Client: A tryptophan sits on a loop at this site on a Megasphaera protein-tyrosine-phosphatase, and I have a nanobody designed against it.

The target sequence: MIKVLFICHGNICRSPMAEFVFRKMVDEAGLSDSIEVASAATSDDEIWSGTGSPVYPPVERLLKEHGMDPKDKRAVRLTADDYDKYDYFVGMDDANLSDMKLTLNGDPQRKCSLLLDYTHHPRSVADPWYTRDFQKTWDDVDHGCRAFLEFLKKRHF

The starting nanobody: QLQLVESGGGLVQAGGSMRLSCAASRNTDMFWTGWHRQAPGKQRELVAKIQEDFTDYADSVKGRFTISRDNTKNTVYLQMNSLKVEDTAVYYCAALDKIRKRKYWGQGTQVTVSS

Folding the sequences together gives this model.
């Protein structure tokens, strides 16, 4: 079982989007028994009195329009203990990458990466909470998830 | 830098209604702003929160409590209907400033529901 954890700052926009988009791609590829997908935050911004925020409503709407229901997904915080539970930690931008390495106490097994670095045109996935362009973020996440799945197929299958 | 002042608490009979107000010292439209409560001997729990038009409620209050915002007054309200004795708690207003990455809390207001 290959375990993938998508990471962003708040775990309400980019990383839940990647989680559900990638899970659908894994299911369509017939790899659901081989690849497990989740997502987490590098911060507590969306976690209040132990309760995480739901997926941000514009992201939820976009997921539902594409046949995906985030259901009861809530923001959860990345912890140091996750390092031994997951094989890949995939961030959206350089701040995610730096913050997750601090939370994980380093990355000696080289498990951390950026989503769009798997494509031919490496760049950050912009935070739609600030840009308000959820479709552009969707397109980048979809592109990165396809490239990441192809990488996993070549490396592990 | 952000001040939150709760008002509207007090004593009410079970089955009654009460409205809490949280006045902010500046605009919080893009902040998650909401209400938490802490009953004696229990951990603080989320009651309701709002950002823009998006709301989230604890299961225990769905259908009975309504959170709303008046942007002209920088004020968030919690309308509490069909109150129960178990709703007795100190209610705290809270806001998350995502730009400064800070959480702010009010001083709390006591709500006591008598049978």
């Amino acid at each position: 079982m290959i375990k993938v954890l998508f990471i962003c700052h708040g775990n309400i926009c980019r990383s839940p989007m990647a989680e559900f988009v990638f899970r659908k791609m894994v299911d369509e590829a017939g790899l659901s028994d081989s690849i497990e997908v989740a997502s987490a935050a590098t911060s507590d911004d969306e976690i209040w009195s132990g309760t995480g925020s739901p997926v941000y409503p514009p992201v939820e709407r976009l997921l539902k329009e594409h046949g995906m229901d985030p259901k009861d997904k809530r923001a959860v915080r990345l912890t140091a203990d996750d390092y031994d539970k997951y094989d890949y930690f995939v961030g959206m931008d350089d701040a995610n990458l730096s913050d997750m390495k601090l939370t994980l106490n380093g990355d000696p097994q080289r498990k951390c990466s950026l989503l769009l670095d798997y494509t031919h045109h490496p760049r950050s996935v912009a935070d739609p909470w600030y840009t308000r362009d959820f479709q552009k973020t969707w397109d980048d996440v979809d592109h990165g998830c396809r490239a990441f799945l192809e990488f996993l197929k070549k490396r592990h299958f | 830098q952000l001040q939150l002042v709760e008002s509207g608490g007090g004593l009410v009979q079970a089955g009654g209604s009460m409205r809490l107000s949280c006045a902010a010292s500046r605009n919080t439209d893009m902040f998650w702003t909401g209400w938490h409560r802490q009953a004696p001997g229990k951990q603080r729990e989320l009651v309701a929160k709002i950002q823009e038009d998006f709301t989230d409620y604890a299961d225990s209050v769905k259908g009975r409590f309504t959170i709303s915002r008046d942007n002209t007054k920088n004020t968030v309200y919690l309308q509490m209907n069909s109150l129960k004795v178990e709703d007795t708690a100190v209610y705290y207003c809270a806001a998350l400033d995502k730009i400064r990455k800070r959480k702010y809390w009010g001083q709390g207001t006591q709500v006591t529901v008598s049978s």

Consultant: That is target W48, modelled against binder W32, H36, A94 and L96, and preceded by an acidic stretch, target D44, D45 and E46. Every structure and binding outcome here comes from computation rather than experiment.

Client: The first round is A95K, in the binder's CDR3, where alanine only grazes target W48. Does it improve predicted binding?

Consultant: No, it is a predicted regression, with no reliable pose. A long, charged side chain may fit poorly beside that ring.

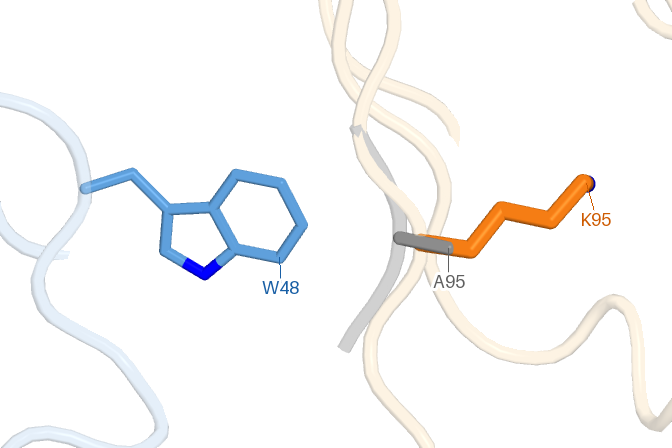
A95K near target W48, overlaid on the earlier pose, with the old side chain gray, the new one orange and the target blue. Dashes in these pictures mark polar contacts in a single prediction; the description keeps to bonds found in a majority of the models.

Client: In CDR3, K98 forms a salt bridge with target E46 and rests on W129, while binder K101 hydrogen-bonds to and touches target H9. Does K98I/K101E gain or lose predicted affinity?

Consultant: It loses predicted affinity, and its placement is uncertain. The acidic loop might repel glutamate, but either mutation could be responsible.

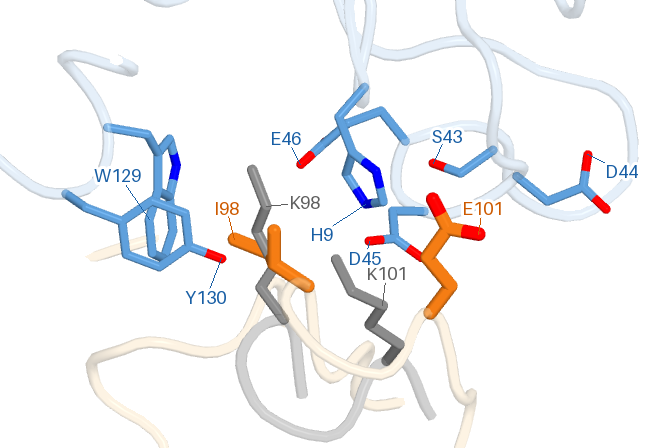
K98I/K101E on the earlier pose, near target H9, D45, E46 and W129.

Client: Q51 in CDR2 also leans on target W129. What's the verdict on Q51L/K98L, which replaces that same lysine too?

Consultant: Unfavourable, with weaker predicted binding and no dependable pose. Extra hydrophobicity around target W129 apparently isn't enough.

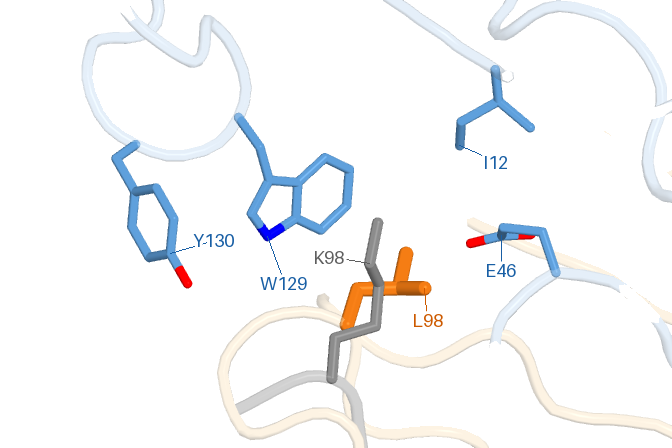
K98L with target I12, E46, W129 and Y130.

Client: With Q51I alone changing that glutamine's contact with target W129, is modelled binding tightened or loosened?

Consultant: Loosened, by the look of the prediction. The new contacts are uncertain, but branched isoleucine may be a poor substitute for a flexible, polar amide.

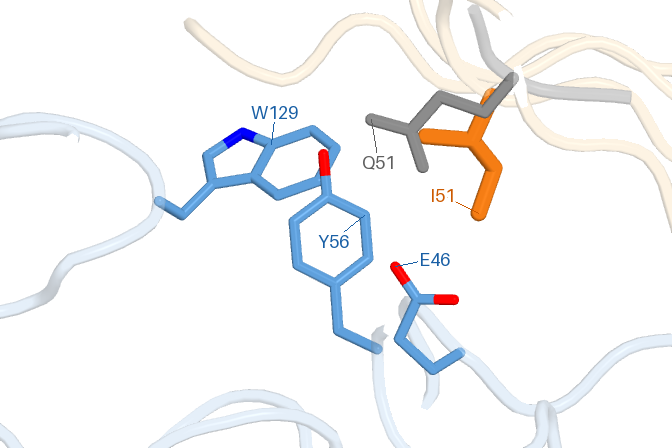
Q51I with target E46, Y56 and W129.

Client: K98Q puts a neutral side chain where lysine meets target E46 and W129. Is that an improvement?

Consultant: No, a computed regression, so the start remains the current lead. Without a trustworthy pose, I can't separate the effect of charge from that of shape.

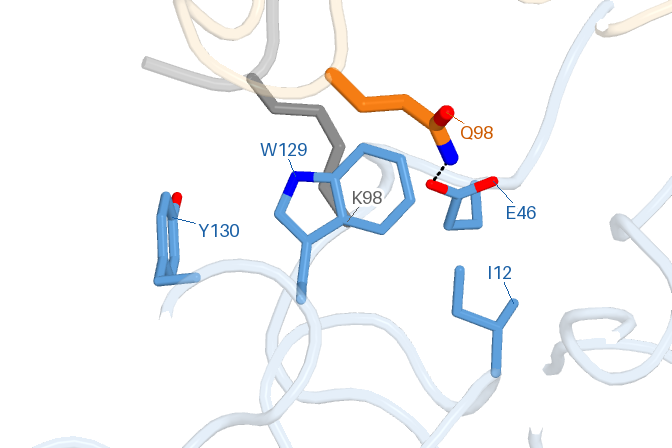
K98Q with target I12, E46, W129 and Y130.

Client: K49 in CDR2 hydrogen-bonds to target S53. Explain whether K49Q gains or loses modelled affinity.

Consultant: It gains modelled affinity and becomes the current lead. Glutamine keeps that bond, binder K98 adds a backbone hydrogen bond to target Y130, and binder K103 now touches target D45. A shorter, neutral partner may let the surrounding interface settle better.

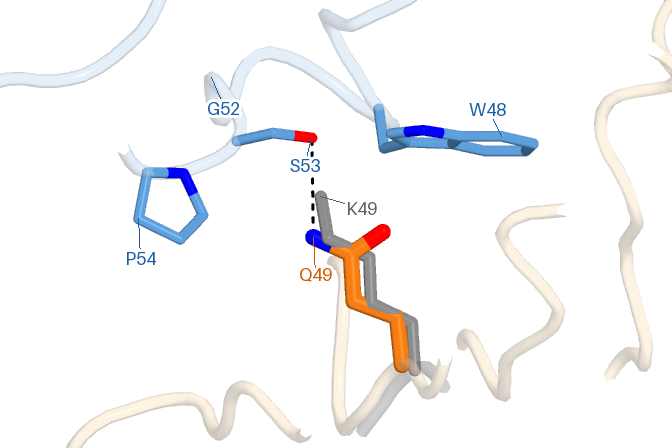
K49Q with target W48, G52, S53 and P54.

Client: What's the verdict on Q49I/L96D? Binder Q49 bonds to target S53, and L96 in CDR3 lies against target D45 and W48.

Consultant: Unfavourable, with far weaker predicted binding and no settled pose. Isoleucine's side chain cannot hydrogen-bond, and aspartate may be repelled by target D45, so both could contribute.

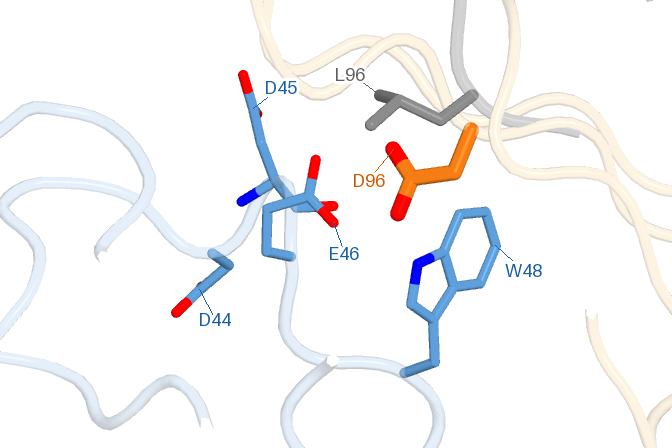
L96D on the earlier pose, near target D44, D45, E46 and W48.

Client: F54 in CDR2 rests on target P57. K103 in CDR3 hydrogen-bonds to the target backbone at D44 and I47 and touches D45 and W48. Does F54E/K103R tighten or loosen modelled binding?

Consultant: It loosens modelled binding greatly, leaving the pose unresolved. Lost ring packing, disturbed backbone bonds or both could explain it.

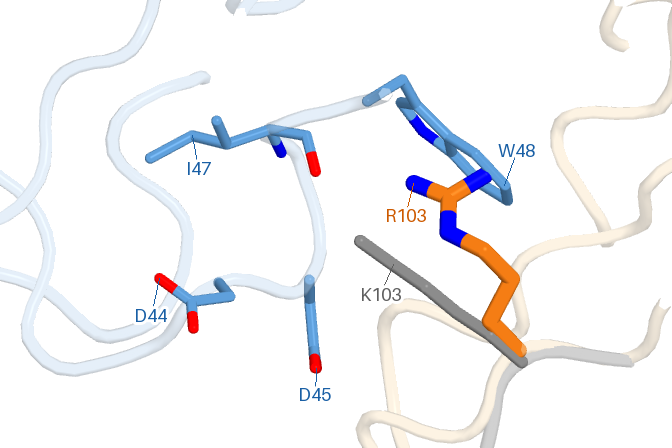
K103R on the earlier pose, near target D44, D45, I47 and W48.

Client: M30 in CDR1 just brushes target W129. Does M30Q represent an improvement?

Consultant: No, a large predicted regression, with no reliable placement. So faint a contact doesn't explain the drop.

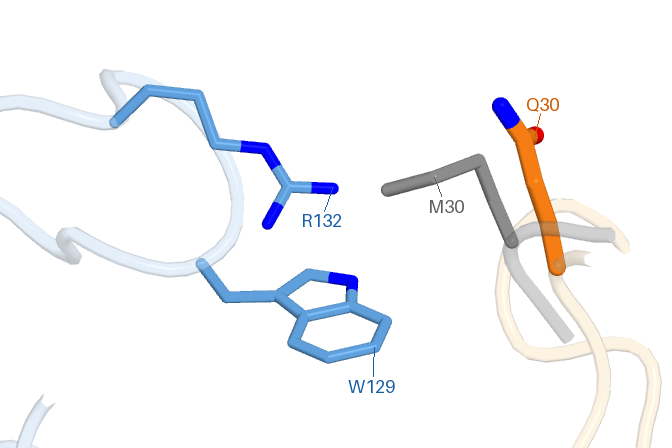
M30Q with target W129 and R132.

Client: Binder K98 meets target E46, W129 and Y130, and binder K103 holds the acidic loop's backbone. Does K98R/K103F gain or lose computed affinity?

Consultant: It loses a great deal of computed affinity, and no clear pose emerges. Phenylalanine cannot supply lysine's hydrogen bonds, a plausible cause, though arginine's bulk may also matter.

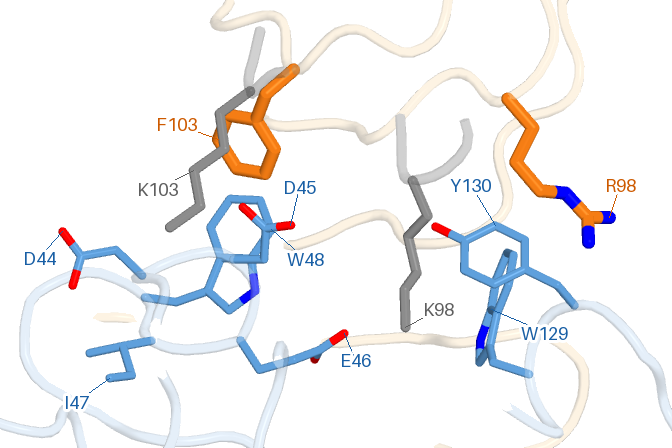
K98R/K103F on the earlier pose, near target D44, E46, I47, W48 and W129.

Client: Q49K/K98L returns lysine to the position bonding target S53 and replaces the lysine beside target E46, W129 and Y130. What's the verdict?

Consultant: Unfavourable, with far weaker expected binding and uncertain contacts. Undoing the earlier gain probably costs something, and leucine's share isn't isolated.

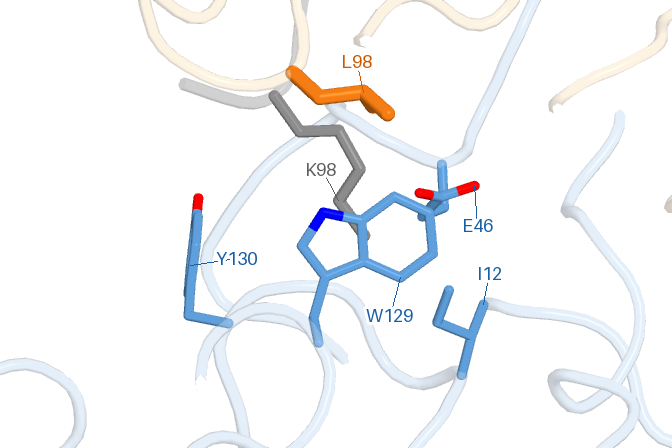
K98L with target I12, E46, W129 and Y130.

Client: With F54L replacing the ring against target P57, is predicted binding tightened or loosened?

Consultant: Greatly loosened in the prediction, with no convincing pose. Aromatic faces stack well on proline, and leucine probably can't reproduce that flat surface.

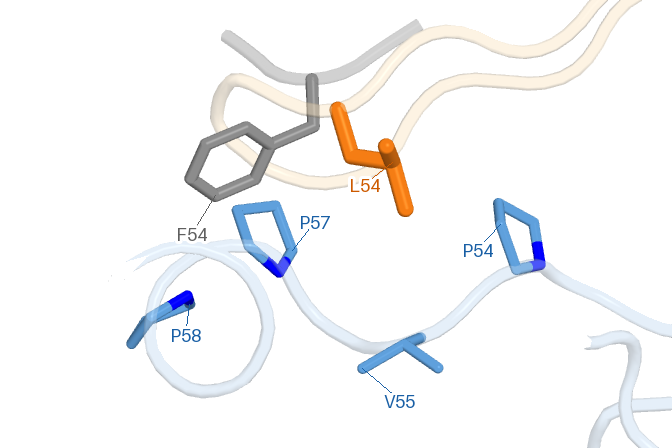
F54L with target P54, V55, P57 and P58.

Client: This round is K103R alone, at the lysine bonding to the backbone of target D44 and I47. Is it an improvement?

Consultant: No, a large computed regression, without a dependable pose. The charge is preserved, so this spot seems to need lysine's compact tip rather than arginine's broad one.

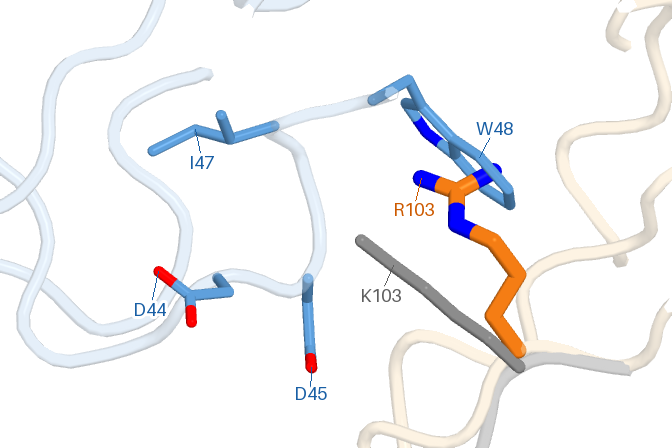
K103R on the earlier pose, beside target D44, D45, I47 and W48.

Client: In the current lead, M30 grazes target W129, and binder Q51 lightly touches target Y56 and W129. Does M30D/Q51L gain or lose predicted affinity?

Consultant: It loses predicted affinity heavily and can't be placed reliably. Each position has also fared worse when changed alone, but these light contacts don't reveal why.

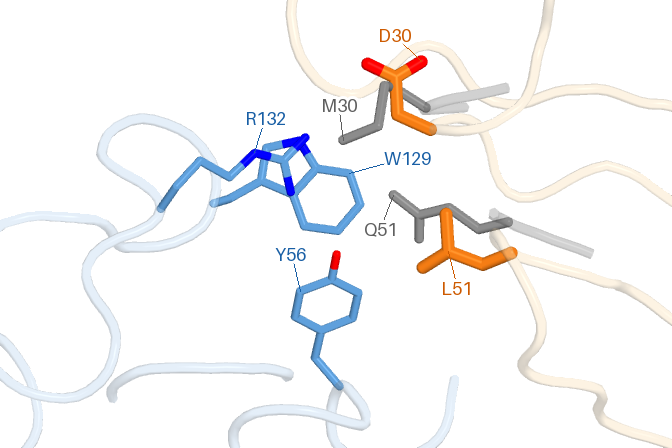
M30D/Q51L with target Y56, W129 and R132.

Client: W32 in CDR1 hydrogen-bonds to target E46 and presses against target W48. What's the verdict on W32S?

Consultant: Favourable: predicted binding improves greatly, making this the current lead. Serine hardly reaches target W48, but binder Q49 now nestles against it. The bulky binder tryptophan may have crowded the site, costing more than its contacts returned.

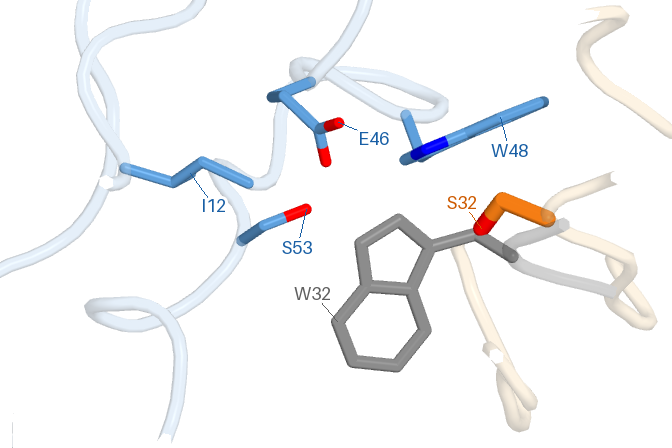
W32S with target I12, E46, W48 and S53.

Client: Binder K98 still has its salt bridge to target E46 and contacts with W129 and Y130, while binder K101 touches target H9. With K98P/K101H, is modelled binding tightened or loosened?

Consultant: Tightened, going by the prediction, and both mutations join the current lead. Proline gives up the salt bridge but keeps the packing on target W129 and the backbone bond to Y130. Histidine touches and hydrogen-bonds to target H9 and D45. Target Y56 loses a hydrogen bond to binder E52 and gains one, plus packing, from binder Q51. Proline may stiffen CDR3 while histidine bridges its partners, but neither can be credited alone.

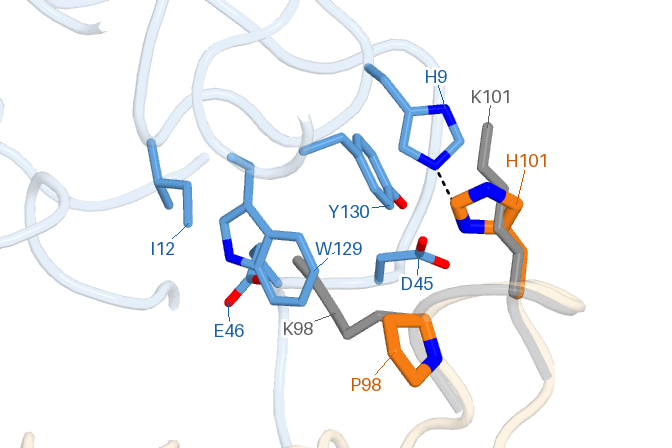
K98P/K101H with target H9, D45, E46, W129 and Y130.

Client: D56 in CDR2 touches target P54 and forms a salt bridge with target R74. Is D56Y/K103V, which also replaces the lysine holding the acidic loop's backbone, an improvement?

Consultant: No, a large predicted regression, with the pose in doubt. Tyrosine cannot form that salt bridge, nor valine those hydrogen bonds, so either loss may matter.

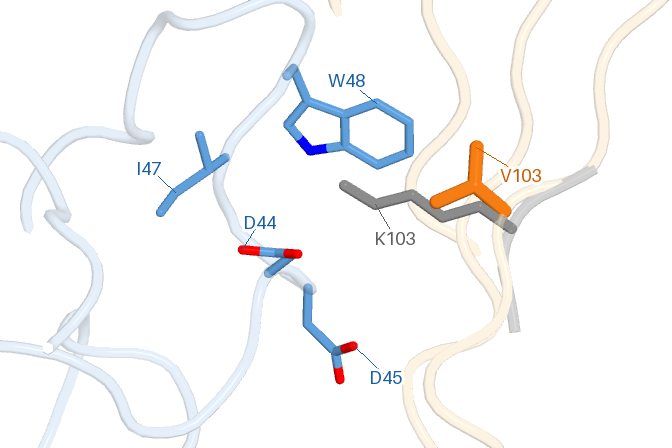
K103V on the earlier pose, near target D44, D45, I47 and W48.

Client: Binder Q51 now bonds to target Y56 and lies against it and W129, while binder K103 still holds target D44 and I47. Does Q51L/K103Y gain or lose computed affinity?

Consultant: It loses computed affinity sharply, with no reliable pose. Leucine lacks the amide and tyrosine lacks lysine's charged tip, so both sets of hydrogen bonds probably suffer.

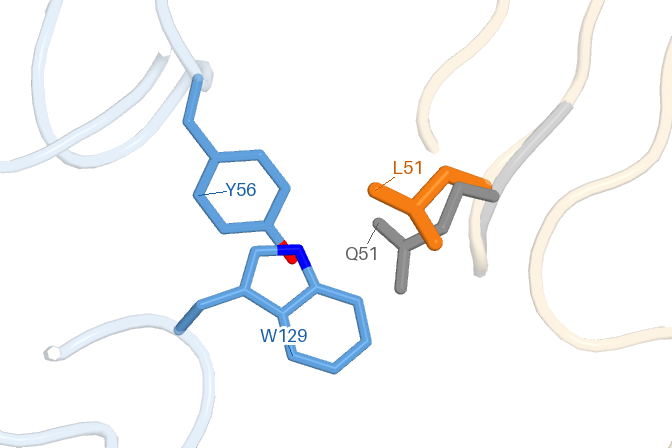
Q51L with target Y56 and W129.

Client: Which design ranks best overall?

Consultant: W32S/K49Q/K98P/K101H, which is predicted to bind far better than the start and has a confidently modelled interface.

Its sequence: QLQLVESGGGLVQAGGSMRLSCAASRNTDMFSTGWHRQAPGKQRELVAQIQEDFTDYADSVKGRFTISRDNTKNTVYLQMNSLKVEDTAVYYCAALDPIRHRKYWGQGTQVTVSS

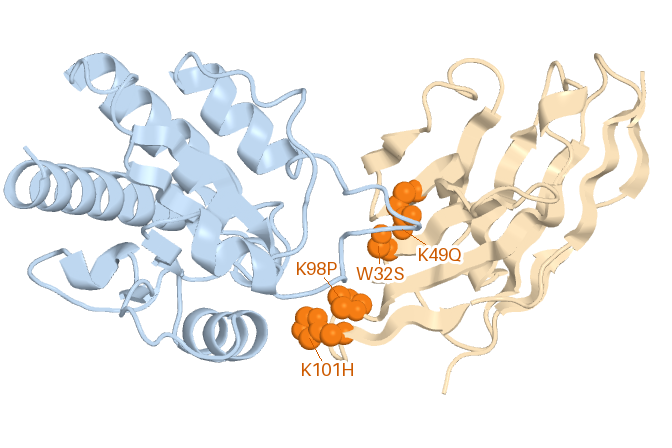
The whole final complex, with the target pale blue, the binder pale orange and side chains differing from the start as orange spheres.

Client: So what does this target want from a binder?

Consultant: The predictions favour surrounding target W48 without crowding it: binder H36, L46, Q49, A94 and L96 against the ring, with a small serine at 32. Framework H36 and R44 add hydrogen bonds to target S49.

Along the acidic loop, they favour lysine at binder 103 for the backbone bonds. Binder H101 against target H9 and D45, and binder P98 against target W129 and Y130, are supported as a pair. In CDR2, they favour an aromatic ring at 54 for target Y56, P57 and P58, and an amide at 51 for target Y56. Binder E52 and D56 pair with target R132 and R74 respectively, though neither acid is tested alone.

The predictions argue against replacing binder K103, even with arginine, and against leucine at 54, aliphatic residues at 51, polar replacements for M30 or lysine at 95. More tentatively, since the evidence comes from paired mutations, they favour keeping new negative charges away from the target's acidic loop.